Tuning a nanobody against a DUF4440 domain-containing protein

The target is a DUF4440 domain-containing protein: MLSFCYSLGNAKIRQETVSDQRDEILSLSEKKWKWMMDRQIDSLHVLFDENIVSRQPEIRMDKAGQLDAIKNGNIRYKHINILETDIQIVDNISTLLTKVEFNFLGRKESEIKYVTEVYKKSSNDWKLILFQISPV

The starting nanobody, numbered sequentially along its chain, is: QVQLQESGGGLVQPGGSLRLSCAASGSSFEIIVTGWYRQAPGKQREPVAISIDDDLTGYAEPVKGRFTISRDNAQNKVYLQMNSLKPEDTAVYYCWLVTENPVIFSWGQGTQVTVSS

Every structure and outcome here reflects a computed picture of the interface, not a laboratory measurement.

Problem: What does Ile50Phe + Glu100Ala do, in the binder's CDR2 and CDR3 loops?

Solution: The mutant ranks worse than the start. Neither design has a reliable placement on the target, so contacts cannot tell us whether the added ring or the lost charge matters.

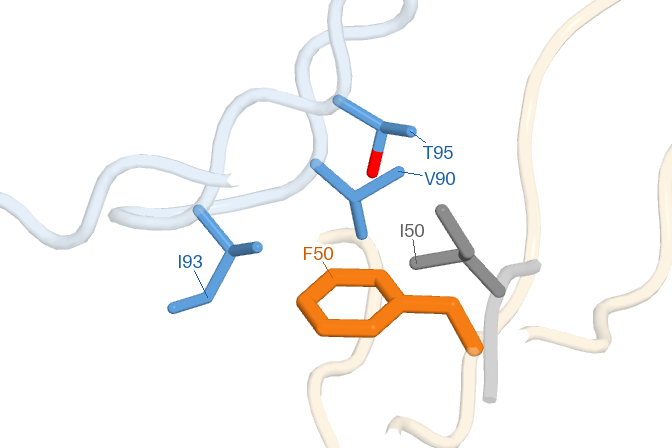
Ile50Phe near target Val90, Ile93 and Thr95, with the old side chain gray, the new one orange and target residues blue. Here and below, any dashes link polar atoms that lie close in one sampled model; the text follows the consensus of the predictions, so the two can differ.

Problem: What if Ile52Arg puts a positive charge in CDR2?

Solution: Computed binding goes down. The binder's position is uncertain with either residue, leaving the cause open.

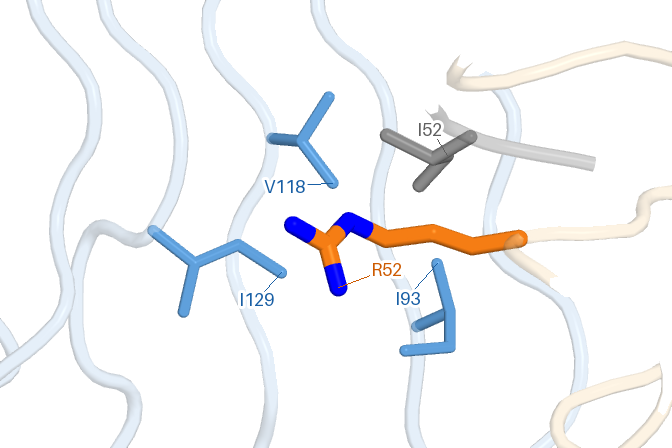
Ile52Arg beside target Ile93, Val118 and Ile129.

Problem: How does Val33Trp + Leu56Glu fare, adding bulk to CDR1 and an acid to CDR2?

Solution: The pair is a predicted loss. There is still no dependable pose, and neither change can be blamed alone.

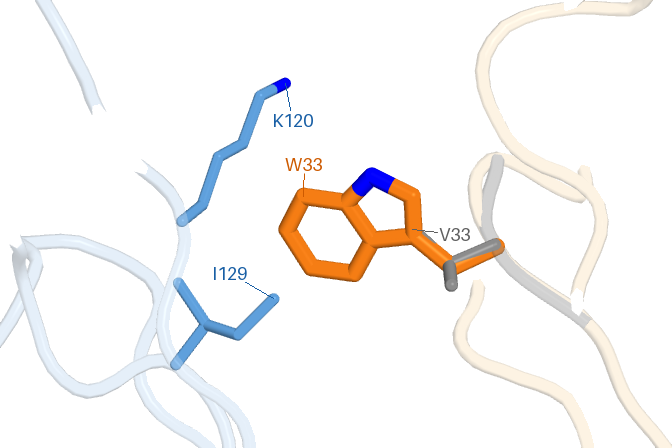
Val33Trp near target Lys120 and Ile129, with the old binder overlaid on the new pose.

Problem: What happens when Gly58Ile adds a branched side chain to CDR2?

Solution: It is expected to reduce affinity. Isoleucine restricts a backbone more than glycine does, but no settled interface is available to check that explanation.

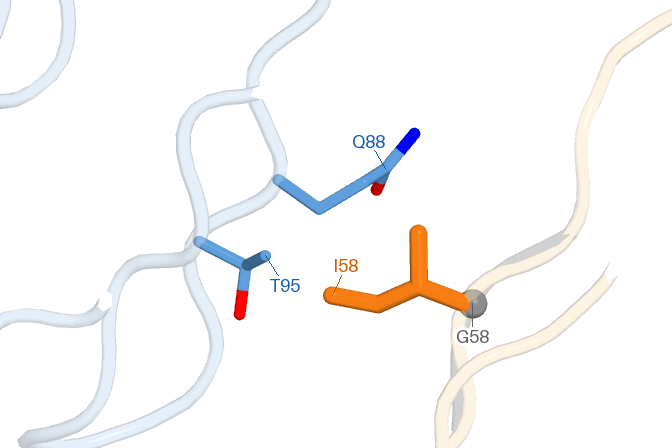
Gly58Ile near target Gln88 and Thr95, with the old binder overlaid on the new pose.

Problem: What about Trp96Ala, which removes a large aromatic group from CDR3?

Solution: This ranks worse. Docking is unresolved before and after, so the drop cannot be traced to a contact.

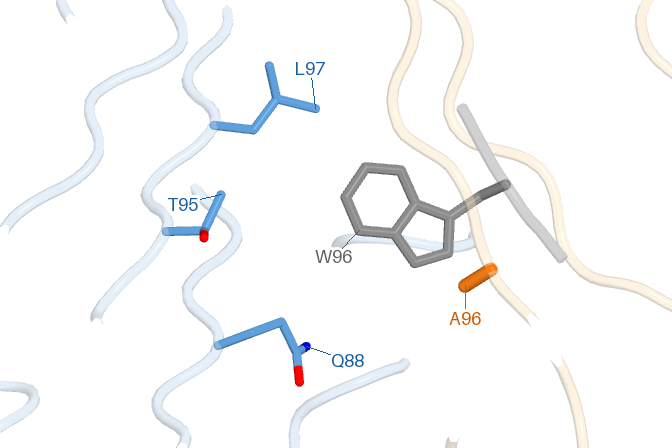
Trp96Ala with target Gln88, Thr95 and Leu97.

Problem: Does Tyr59Leu in CDR2 make a difference?

Solution: Computed binding stays about level, and the placement remains uncertain. The starting sequence is still the working design.

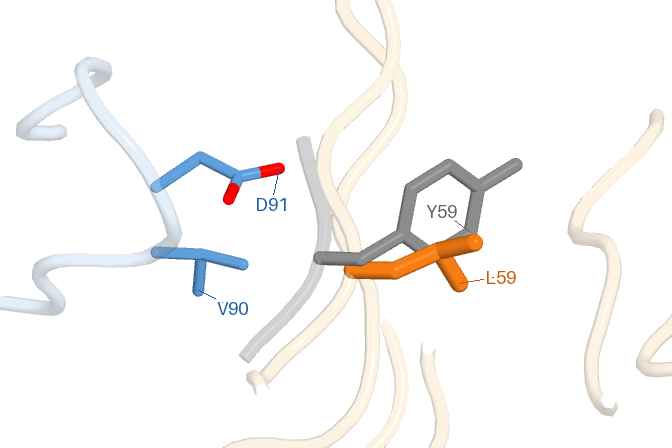
Tyr59Leu beside target Val90 and Asp91.

Problem: What does Val33Ile do by adding one carbon in CDR1?

Solution: Computed binding goes up, and this mutant becomes the working design. A credible pose emerges, with binder Ile33 grazing Thr95, Thr116, Val118 and Leu130 on the target's strands. The extra reach plausibly helps it meet this uncharged patch.

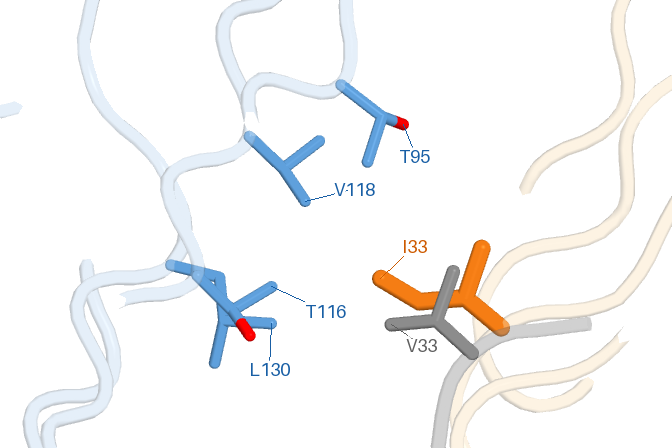
Val33Ile with target Thr95, Thr116, Val118 and Leu130.

Problem: How does a polar side chain, Ile33Gln, fare at the same spot?

Solution: The predicted loss is large. Isoleucine's light contacts give way to an uncertain pose, perhaps because an amide is poorly satisfied beside target Val118 and Leu130.

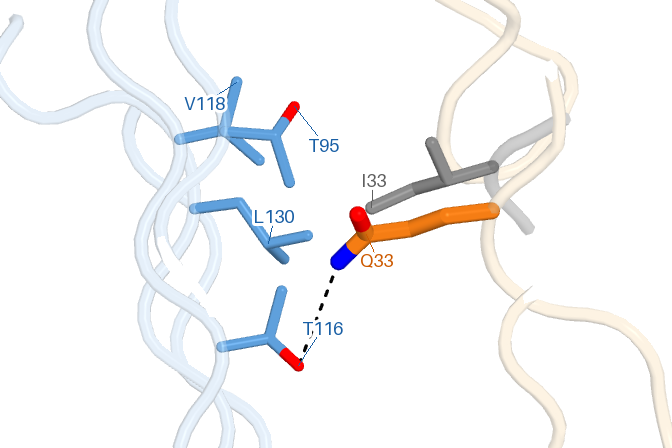
Ile33Gln among target Thr95, Thr116, Val118 and Leu130.

Problem: What follows from Gly58Asp in CDR2?

Solution: The mutant ranks far worse. Binder Gly58 skims target Val90, Asp91 and Ile93, whereas the aspartate version has no trustworthy placement. Crowding or repulsion from target Asp91 could be responsible.

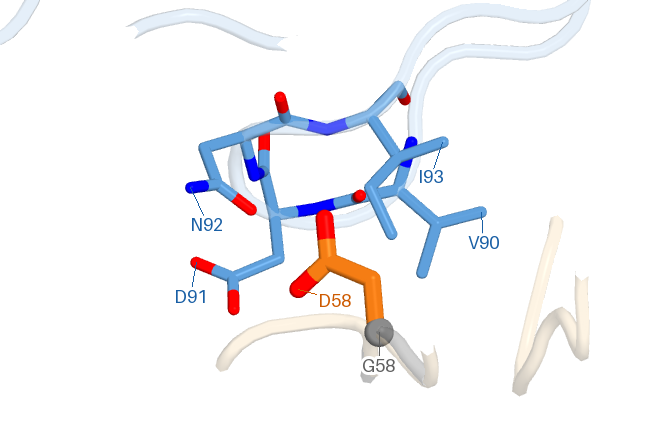
Gly58Asp overlaid on the earlier design's pose, near target Val90, Asp91, Asn92 and Ile93.

Problem: What if Leu56Phe brings a ring into CDR2?

Solution: Computed binding goes down. Leucine rests against target Ile93 and Lys120, while phenylalanine meets Asn92 and Ile93 in a shifted pose. Binder Glu100 gains a salt bridge to target Arg60, and binder Val103 and Trp107 find new packing. However, binder Ile52, Lys64 and Val98 lose their respective contacts with target Val118, Asp91 and Leu97, apparently an unfavorable trade.

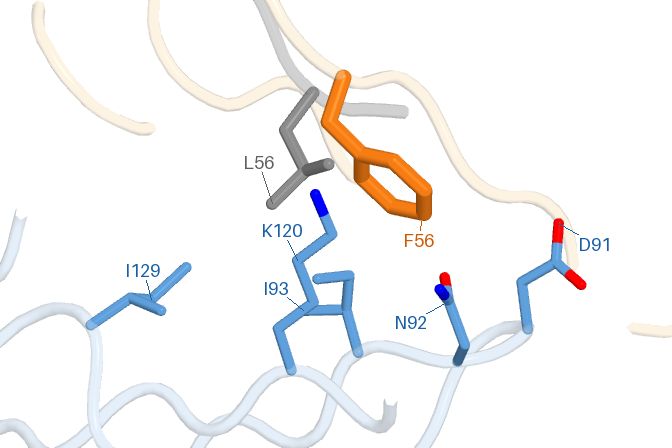
Leu56Phe with target Asn92, Ile93 and Lys120.

Problem: How does Val103Arg, a long charged side chain in CDR3, compare?

Solution: It brings a large predicted gain and joins Ile33 in the working design. Valine lies against target Ser134. Arginine keeps that contact, reaches target Leu97 and Tyr114, and hydrogen bonds to Thr116. Its appeal is probably a hydrocarbon stem for packing combined with a polar tip. Elsewhere, binder Glu30 forms a salt bridge with target Arg60 and binder Ile33 settles against target Thr95, although binder Lys64 loses its packing against target Asp91.

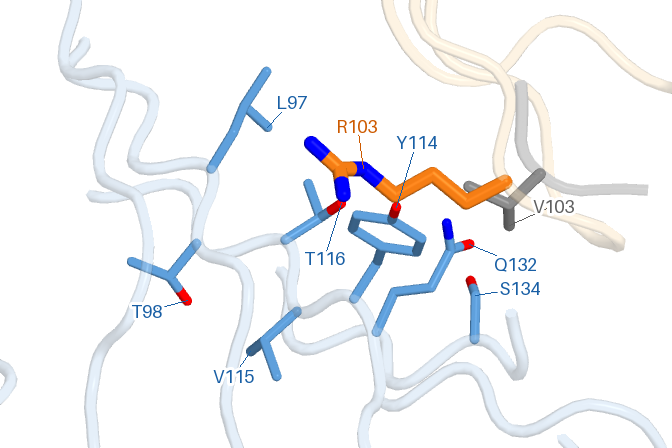
Val103Arg with target Leu97, Tyr114, Thr116 and Ser134.

Problem: With Arg103 in the binder, what does Ile33Phe do?

Solution: Computed binding drops sharply. The ring keeps isoleucine's contacts with target Thr95, Val118 and Leu130 and adds Leu97 and Thr116. Those additions are also partners of binder Arg103, which loses its contact with target Ser134, so the side chains may be competing for space.

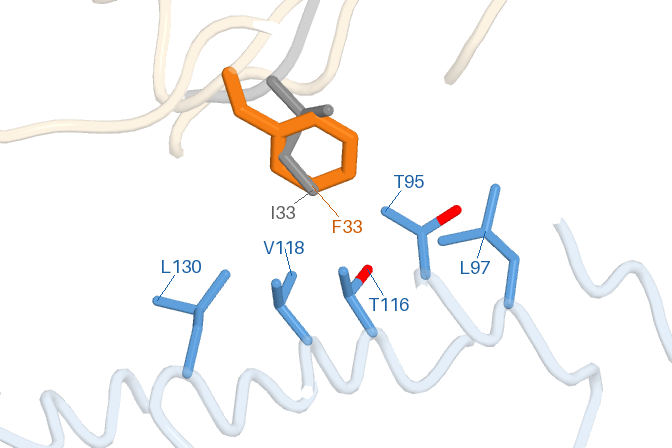
Ile33Phe among target Thr95, Leu97, Thr116, Val118 and Leu130.

Problem: What about Ile32Arg, next door in CDR1?

Solution: This change is expected to reduce affinity. Isoleucine leans on target Arg55 and Leu130. Arginine hydrogen bonds to target Gln132 but brings its positive charge close to Arg55, and binder Ile33 loses its packing against target Thr95. These costs seem to outweigh new links from binder Glu30 and Glu100 to target Arg55 and Ser134, respectively.

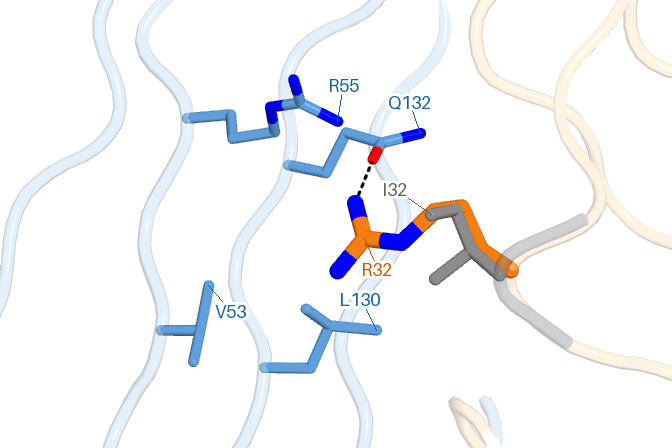
Ile32Arg near target Arg55, Leu130 and Gln132.

Problem: What happens when Ile50Gly removes a CDR2 side chain?

Solution: The result is a large predicted loss. Binder Ile50 covers target Val90 and Ile93, and with glycine the pose becomes unreliable. This suggests that the hydrophobic contact is an anchor.

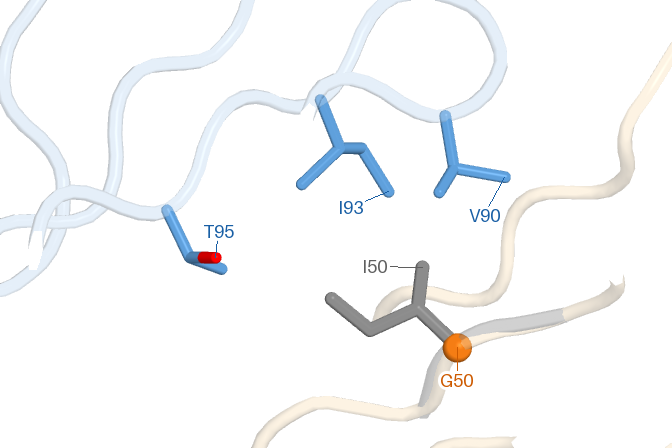
Ile50Gly overlaid on the earlier design's pose, near target Val90, Ile93 and Thr95.

Problem: Does moving a branch point, with Ile33Leu, matter?

Solution: The mutant ranks worse. Leucine retains target Val118 but lets go of Thr95 and Leu130, even as binder Glu30 and Glu100 pick up target Arg55 and Ser134. Since leucine and isoleucine are isomers, shape is the likely cause.

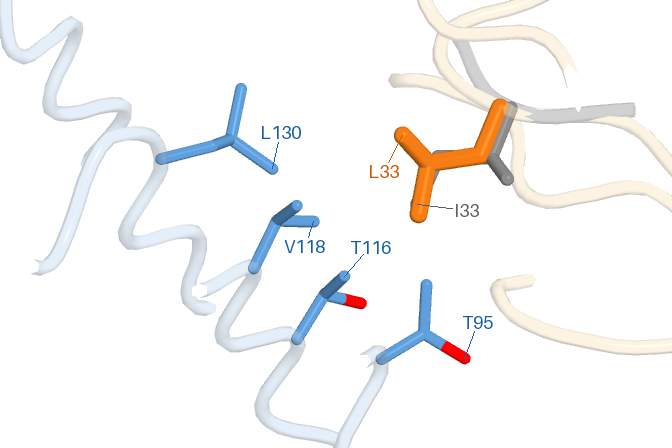
Ile33Leu with target Thr95, Thr116, Val118 and Leu130.

Problem: How does Asp53Glu + Asn101Thr fare, in CDR2 and CDR3?

Solution: The pair is expected to enhance affinity, and both changes are kept. Binder residue 53 forms a salt bridge with target Arg55 before and after, while binder residue 101 makes no consistent contact in either form. Binder Glu30 gains a bridge to target Arg55, and binder Glu100 now rests on target Gln132. That Glu30 bridge also appears in losing mutants, so the contacts explain the gain only partly, and neither change can take sole credit.

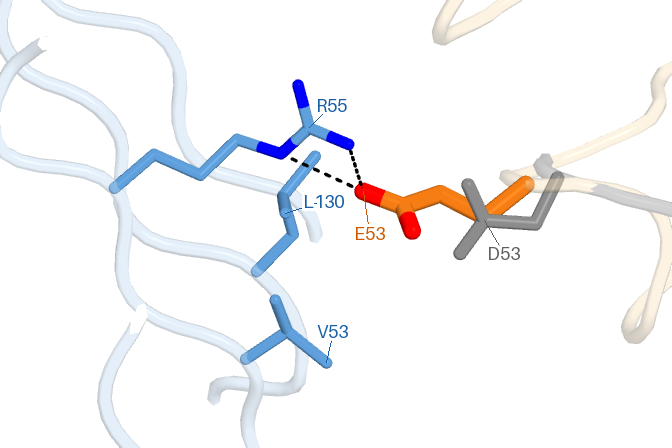
Asp53Glu near target Val53, Arg55 and Leu130.

The best design overall carries Val33Ile + Asp53Glu + Asn101Thr + Val103Arg. It ranks far better than the start and has a confidently predicted interface.

Its sequence is: QVQLQESGGGLVQPGGSLRLSCAASGSSFEIIITGWYRQAPGKQREPVAISIEDDLTGYAEPVKGRFTISRDNAQNKVYLQMNSLKPEDTAVYYCWLVTETPRIFSWGQGTQVTVSS

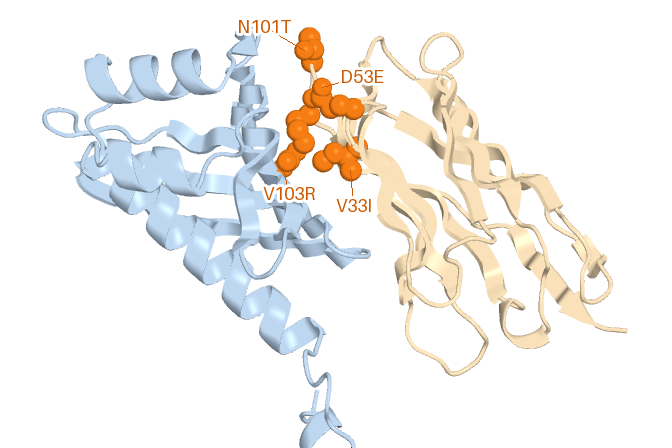
The final complex, with the target pale blue, the binder pale orange and side chains that differ from the start as orange spheres.

Against this target, the predictions favor well-fitted aliphatic side chains on the strands. Binder Ile33 sits on target Thr95 and Val118 and outranks valine, leucine, phenylalanine and glutamine. Binder Ile50, Ile52 and Leu56 together cover target Val90, Ile93, Val118 and Lys120. In CDR3, Trp96, Val98 and Phe105 extend the packing across target Asp86, Gln88 and Leu97.

Around that core, the predictions favor matched polar groups. Binder Arg103 lies along target Tyr114 and Ser134 and hydrogen bonds to Thr116 and the Val115 backbone. Acids at binder positions 30 and 53 pair with target Arg55, against which binder Ile32 also rests. Binder Glu100 hydrogen bonds to target Gln132 and Ser134, while target Asp91 takes a backbone hydrogen bond from binder Tyr59 and a salt bridge from binder Lys64.

The predictions disfavor a positive charge at binder position 32, a polar or aromatic residue at 33, glycine at 50, phenylalanine at 56, and aspartate or isoleucine in place of Gly58. Extra contacts appear to count for little when they disturb the packing already in place.